Interviewer: The target is gamma-aminobutyric acid receptor-associated protein: MSSQYQRSIPFEVRRREGETVRAKYPNKIPIIVERAARSQVPELEQNKYLVPSDLTVGQLFFLIRLRVSMRPEEALFFFVKNSIPPSSSPLAAVYEEHHEEDLFLYITYSNESVYGA

The starting nanobody is: EVQLVESGGGVVQPGGSLRLSCAASGFSFRDSFLYWYRQAAGIERELIASIDPDGITWYVDSVKGRFTISRDNSENTMYLQMNSLRAEDTGLYYCAAAEPVGTLLIVYWGQGTLVTVSS

Folding the sequences together gives this model.
């Protein structure tokens, strides 16, 4: 099933927002980042991101980790469409392949390497 | 310091009108997406209207034709004109904004203004 963002915000509003940010910031990628439902990690205070398209997955993961308030030794994994993308993948490529119809890329994070169970 | 301050709420009879204002400061209002939410007692907060930086609007079906959202970028103020008010419009009305800042679309919330529609 869908993210909390998708459940709380109507499709037309999400799609308009995605279209507008892509038009105004063509070198940035709109992303929704949410905690997996059963995860023990802290929730982010802000779940909407607008990141440079030339970041890699690994660089995005680092930025998200800094915001989750976790100790360095604690594991954190993130998922696109139920799988862990390779760290060297460009976000632009991940976005092109996996964005939702509202033009956002959805990323879930968890302390476990298996999505959602 | 970011602030969103709603005003204009009050008690009004069915069929009446109110105009809500949301005065904003501390962020780039003109670059922001703006929203009005409504929360009735015992119900989750509901998005009822939005207006993007280019002035494109959206309304939930229950308020279409009765409510009008607008923005004045020179005054950093968003408005909600509410006409033909009904008892079911009673609730706490919040403004919200999403501002593009660095790698975030940061969401800010106001504290709400109460609208009571009763005969």
């Amino acid at each position: 099933m869908s993210s909390q963002y998708q459940r709380s915000i109507p499709f037309e509003v999400r799609r308009r927002e995605g279209e507008t940010v892509r038009a105004k910031y063509p070198n940035k990628i709109p992303i929704i980042v949410e905690r997996a439902a059963r995860s023990q990690v802290p929730e982010l205070e802000q779940n909407k991101y607008l990141v440079p398209s030339d970041l890699t997955v690994g660089q995005l993961f680092f930025l998200i980790r800094l915001r989750v308030s976790m100790r360095p030794e604690e594991a954190l994994f993130f998922f696109v469409k139920n799988s862990i993308p390779p760290s060297s993948s460009p976000l632009a490529a991940v976005y092109e392949e996996h964005h939702e119809e509202d033009l956002f890329l959805y990323i879930t994070y968890s302390n476990e390497s298996v999505y959602g169970a | 310091e970011v602030q969103l301050v709603e005003s204009g709420g009050g008690v009004v009879q069915p069929g009446g009108s109110l105009r809500l204002s949301c005065a904003a400061s501390g962020f780039s209002f003109r670059d922001s997406f703006l929203y009005w939410y409504r929360q009735a007692a015992g119900i989750e907060r509901e998005l009822i209207a939005s207006i993007d930086p280019d002035g494109i609007t959206w309304y939930v079906d229950s308020v279409k034709g009765r409510f009008t959202i607008s923005r004045d970028n020179s005054e950093n103020t968003m408005y909600l004109q509410m006409n033909s008010l009904r008892a079911e419009d009673t609730g706490l009305y919040y403004c919200a904004a999403a501002e593009p800042v660095g790698t975030l679309l940061i969401v800010y919330w106001g504290q709400g203004t109460l609208v009571t529609v009763s005969s």

Designer: Every structure and binding effect here is a computer prediction, not a measurement.

Interviewer: Numbering each chain sequentially, what does V107→K in the binder's CDR3 do?

Designer: It is strongly disfavored by the calculation against the starting design, our initial reference. V107 hydrogen-bonds through its backbone to target Q46, while the mutant has no reliable pose. Lysine has the same backbone, so that contact alone doesn't explain the result.

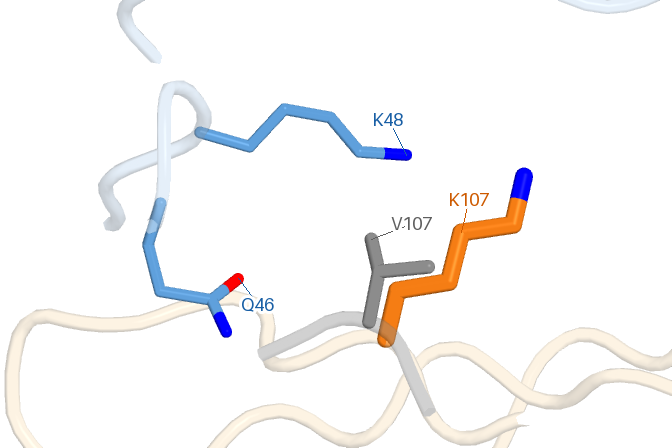
V107→K near target Q46 and K48, with the old side chain gray, the new one orange and target residues blue. These views use one predicted model apiece and draw its polar contacts as dashes; the description keeps to bonds found in a majority of the models.

Interviewer: What about S50→R/T103→E, in CDR2 and CDR3?

Designer: The pair is predicted to weaken binding greatly. S50 grazes target V13, and T103 pairs backbones with target L50. With both charged replacements, no convincing complex emerges, and either could be responsible.

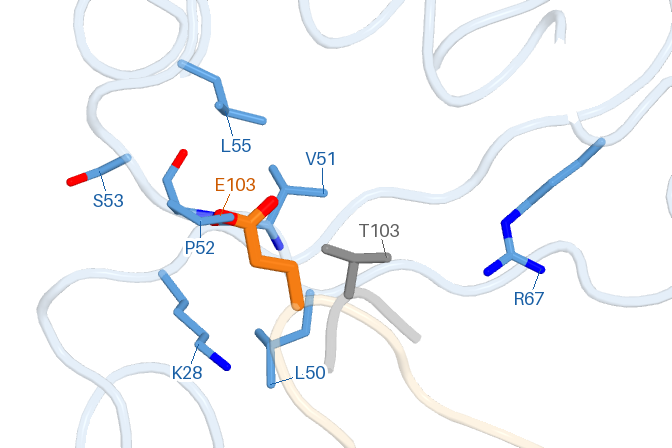
T103→E overlaid on the reference pose, near target K28, L50, V51 and P52.

Interviewer: And D54→T in CDR2?

Designer: The calculation heavily disfavors it. D54 forms a salt bridge with target K24, which neutral threonine cannot do. That loss may be why the binder's placement becomes uncertain.

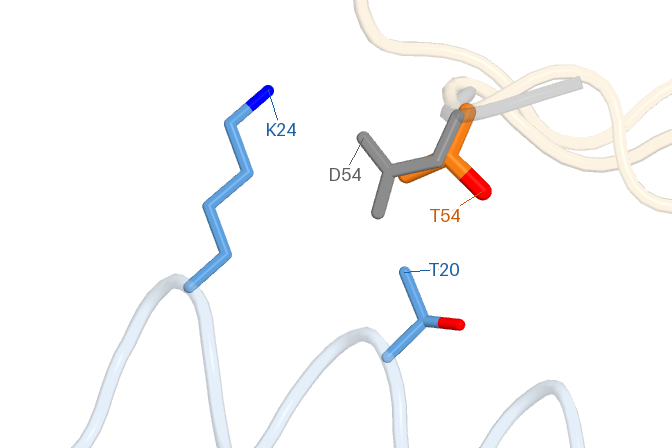
D54→T beside target T20 and K24.

Interviewer: How does P53→N/P100→K fare?

Designer: It is predicted to weaken binding. The prolines, in CDR2 and CDR3, rest against target K24 and Y25 respectively. The mutant docks differently, with N53 making no lasting contact and K100 only brushing target E45 and Q46. Losing proline's rigidity may contribute.

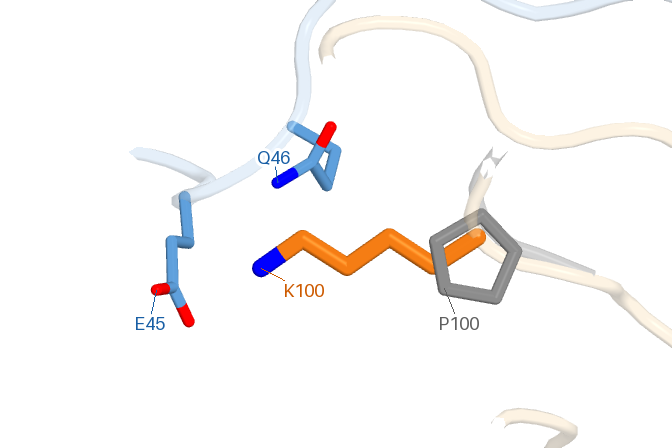
P100→K near target E45 and Q46, with the reference overlaid on the mutant.

Interviewer: What happens with F33→I in CDR1?

Designer: Binding is predicted to weaken sharply. F33 lies against E17, T20 and V21 on a target helix, and the mutant cannot be placed confidently. Isoleucine is also hydrophobic, so shape probably matters here.

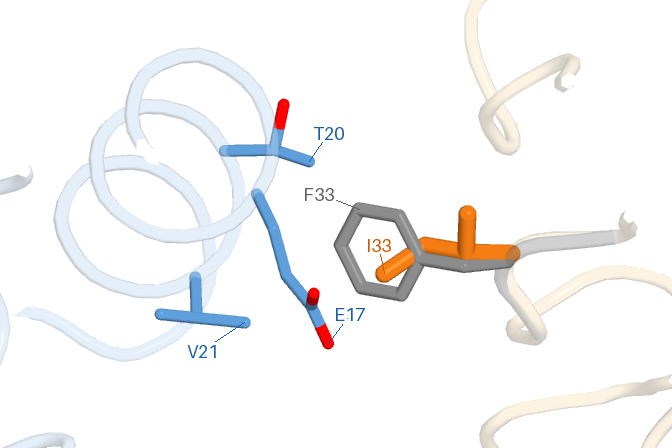
F33→I overlaid on the reference pose, with target E17, T20 and V21.

Interviewer: And T103→L/L105→D/V107→H, all in CDR3?

Designer: That is strongly disfavored. The original backbone bonds to target L50, K48 and Q46 all disappear. L103 meets target P52, and H107 hardly reaches Q46. D105 touches target K48 and Y49 but gives up leucine's packing against V21 and L50. Binder P53 and I106 lose contacts too.

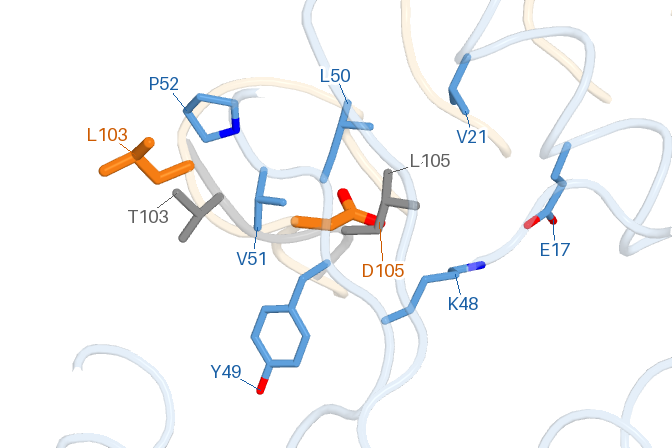
L105→D and T103→L near target V21, K48, Y49, L50 and P52.

Interviewer: What about L105→E alone?

Designer: It is predicted to weaken binding greatly, leaving no dependable pose. Leucine sits against target V21, K48 and L50, and burying a carboxylate in that largely nonpolar patch is probably costly.

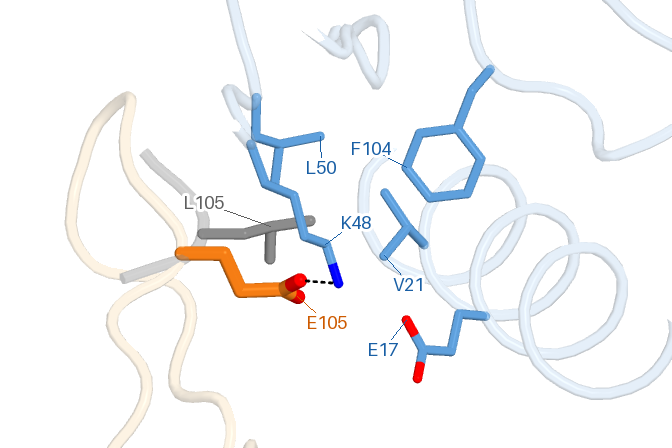
L105→E among target E17, V21, K48, L50 and F104.

Interviewer: And I56→Q/P100→F?

Designer: The calculation disfavors it by a wide margin. I56, in CDR2, leans on target R16, and P100 on target Y25. The mutant has no trustworthy pose, so the added polarity and added bulk can't be judged separately.

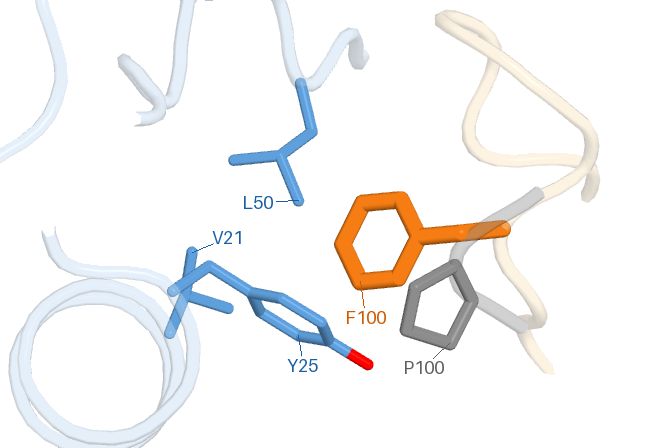
P100→F near target V21, Y25 and L50.

Interviewer: How about F33→K/D52→W/T103→Y, one edit in each CDR?

Designer: Much weaker binding is predicted. The edits alter F33's helix-facing ring, D52's hydrogen bond to target T20, and the residue pairing with target L50. No clear docking remains to show which matters most.

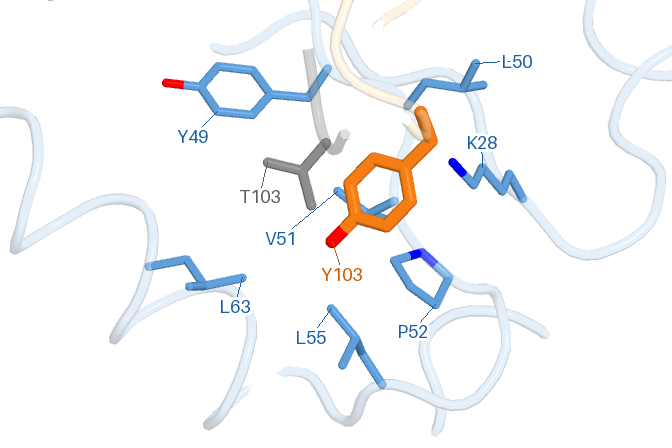
T103→Y overlaid on the reference pose, near target Y49, L50, P52 and L63.

Interviewer: What does E99→T in CDR3 do?

Designer: It is favored by the calculation and becomes the reference. Neither residue touches the target consistently, although binder L104 gains packing against target Q46. The effect may be indirect, through the loop's shape or charge.

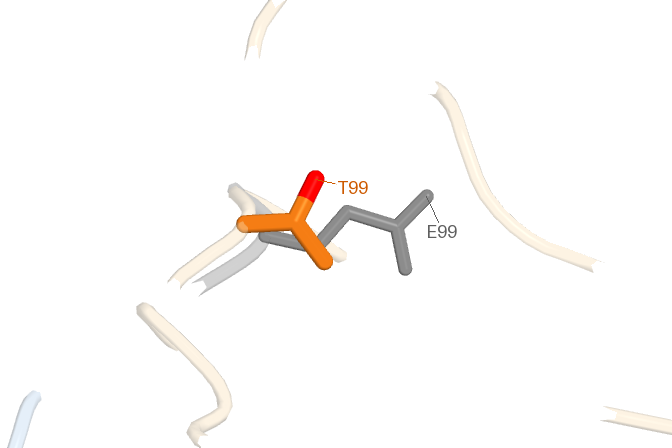
E99→T, with no target residue close enough to be drawn.

Interviewer: On that background, what about F33→Y?

Designer: It is strongly disfavored. Tyrosine adds only a hydroxyl to the ring facing target E17, T20 and V21, yet the pose becomes unreliable. There may be little room at the ring's tip.

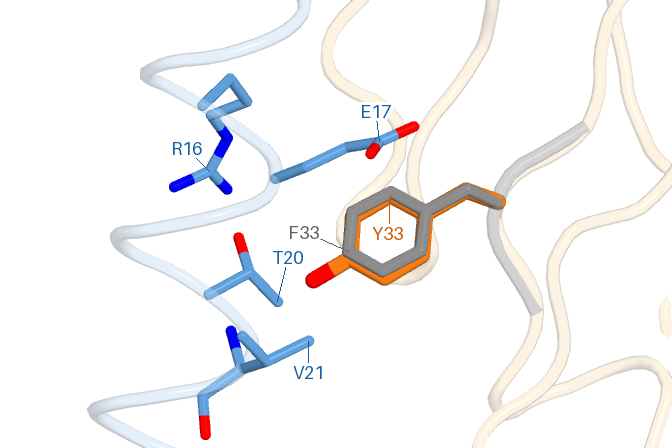
F33→Y overlaid on the reference pose, with target R16, E17, T20 and V21.

Interviewer: And Y35→W/W58→Y/L104→Y, across the three CDRs?

Designer: Predicted binding is about unchanged, so the reference stays, but the pose differs. Position 35 trades a hydrogen bond to target E17 for packing on L63, and 58 moves from target P10 and V13 to L66. Position 104 leaves target Q46, Y49 and R67 to hydrogen-bond with E17 and nestle among target V21, K48, L50 and F104. The new contacts may offset the lost ones.

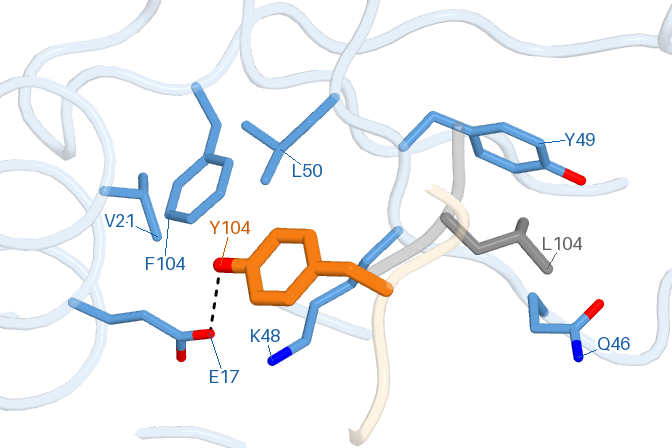
L104→Y with target E17, V21, K48, L50 and F104.

Interviewer: What about D31→N in CDR1?

Designer: The calculation is essentially indifferent, and the edit isn't kept. Both residues merely skim target Y25, suggesting that the charge matters little here. Binder V107 gains contact with target K48 without evident benefit.

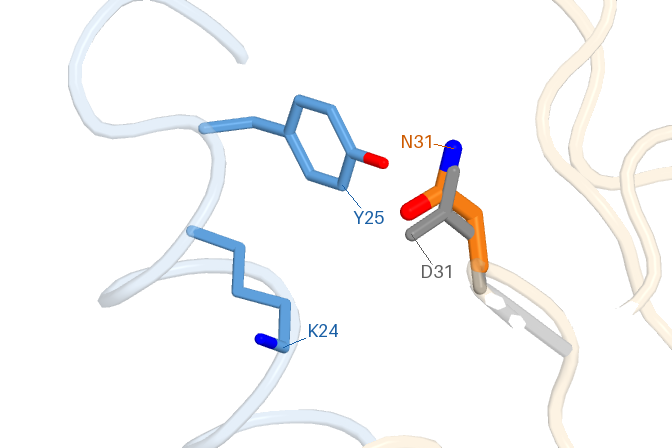
D31→N beside target K24 and Y25.

Interviewer: How does F33→L/D52→Y/D54→Y do?

Designer: It is predicted to weaken binding severely, with no credible pose. In the current reference, both aspartates form salt bridges with target R16. Tyrosines cannot replace those, but F33's packing on the helix changes too, so the cause isn't isolated.

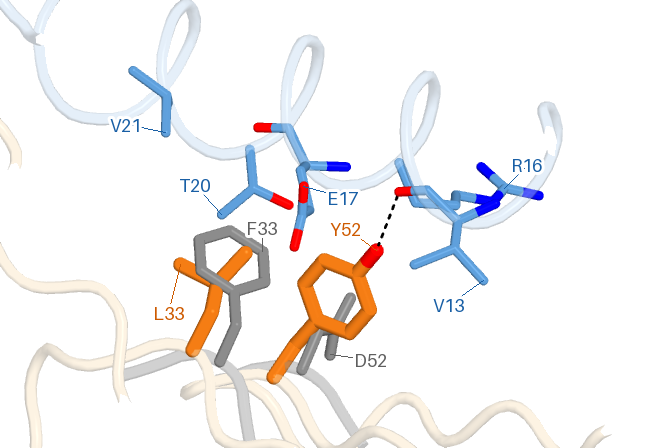
D52→Y and F33→L near target R16, E17, T20 and V21.

Interviewer: And A98→Q/T103→V in CDR3?

Designer: This pair is predicted to strengthen binding, and both edits are carried forward. A98 scarcely reaches target K48, whereas the longer glutamine packs against it and forms a hydrogen bond. V103 keeps the backbone bond to target L50, with packing shifting from L63 to V51. Binder L105 picks up target V21 and L50 again, F33 exchanges target V21 for R16, and V107 loses its bond to target Q46. Either edit could drive the gain.

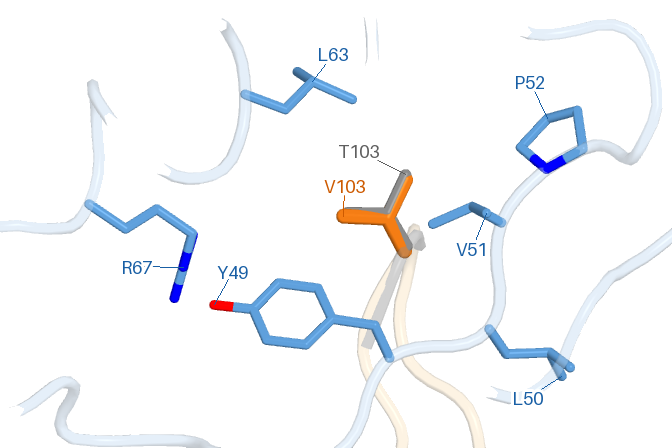
T103→V near target L50, V51 and L63.

Interviewer: What happens with F33→M/D52→S/L105→I?

Designer: The calculation favors it, making it the new reference. M33 keeps target R16 and E17 but loses T20, and S52 touches R16 without the former salt bridge. I105 retains the backbone bond to target K48 and packing on K48 and L50, swapping V21 for Y49. Binder P100 also reaches target L50. Flexible methionine may fit where isoleucine and tyrosine don't, though no edit is isolated.

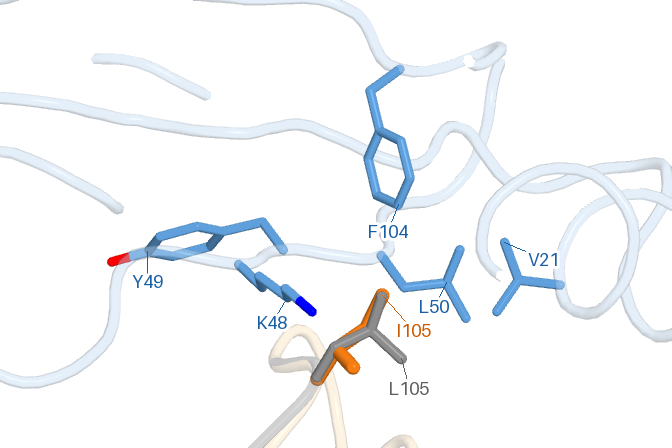
L105→I among target V21, K48, Y49, L50 and F104.

Interviewer: And I56→V/P100→A?

Designer: Little change in binding is predicted, so the reference stands. V56 still meets target R16, and A100 keeps target Y25 while losing L50. Binder M33 regains target T20, and Q98 loses its packing on target K48. The smaller side chains seem tolerated.

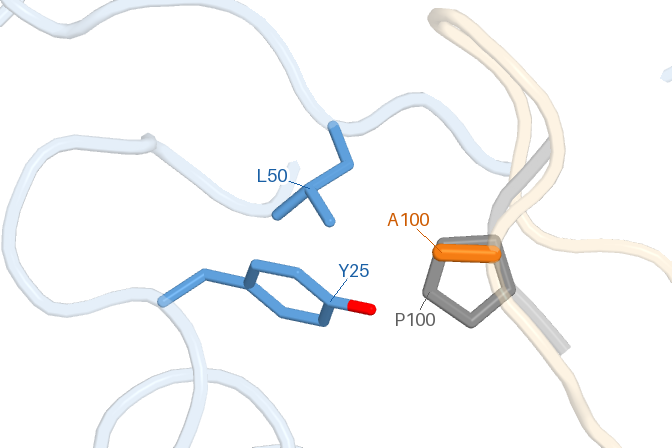
P100→A beside target Y25 and L50.

Interviewer: What does V107→K do on this reference?

Designer: Here it is predicted to strengthen binding and is kept, despite being strongly disfavored in the starting design. V107 now has no stable target contact, so there may be less to disrupt. K107 only grazes target I9, and binder M33 recovers target T20, which doesn't fully explain the gain.

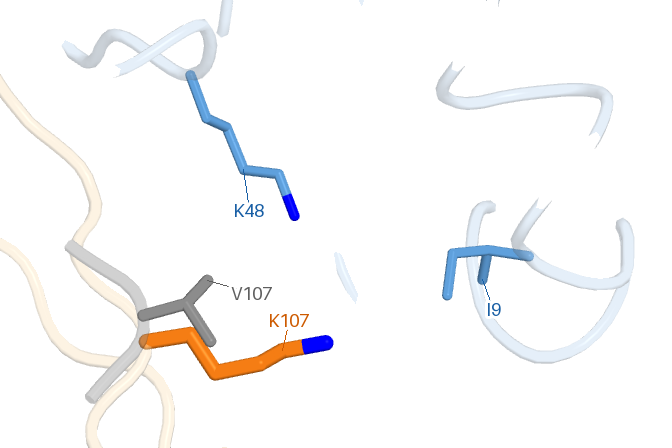
V107→K near target I9 and K48.

Interviewer: Which design is best overall?

Designer: That mutant, carrying F33→M/D52→S/A98→Q/E99→T/T103→V/L105→I/V107→K. It is strongly favored over the start, and its modelled interface is confident.

Its sequence is: EVQLVESGGGVVQPGGSLRLSCAASGFSFRDSMLYWYRQAAGIERELIASISPDGITWYVDSVKGRFTISRDNSENTMYLQMNSLRAEDTGLYYCAAQTPVGVLIIKYWGQGTLVTVSS

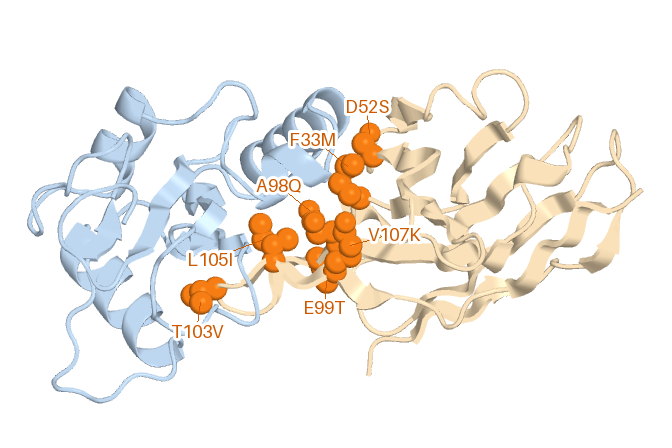
The final complex, with the target pale blue, the binder pale orange and side chains that differ from the start as orange spheres.

Interviewer: So what does this target want from a binder?

Designer: The predictions favor a CDR3 that pairs backbones with the target's strand, binder 103 with L50 and 105 with K48, using nonpolar side chains such as valine and isoleucine. Around these, L104 covers target Q46, Y49 and R67, Q98 hydrogen-bonds to target K48, and a compact residue at 100 meets target Y25.

Along the target's helix, they favor phenylalanine or, with its companion edits, methionine at binder 33. Y35 hydrogen-bonds to target E17, an aliphatic residue at 56 meets target R16, and W58 covers target P10, E12 and V13. Threonine is preferred to glutamate at binder 99, despite making no direct contact that lasts.

They argue against negative charge at binder 105, isoleucine or tyrosine at 33, and threonine in place of D54. Lysine at 107 is favored only with the other retained edits present, so judge each edit in the design that will carry it.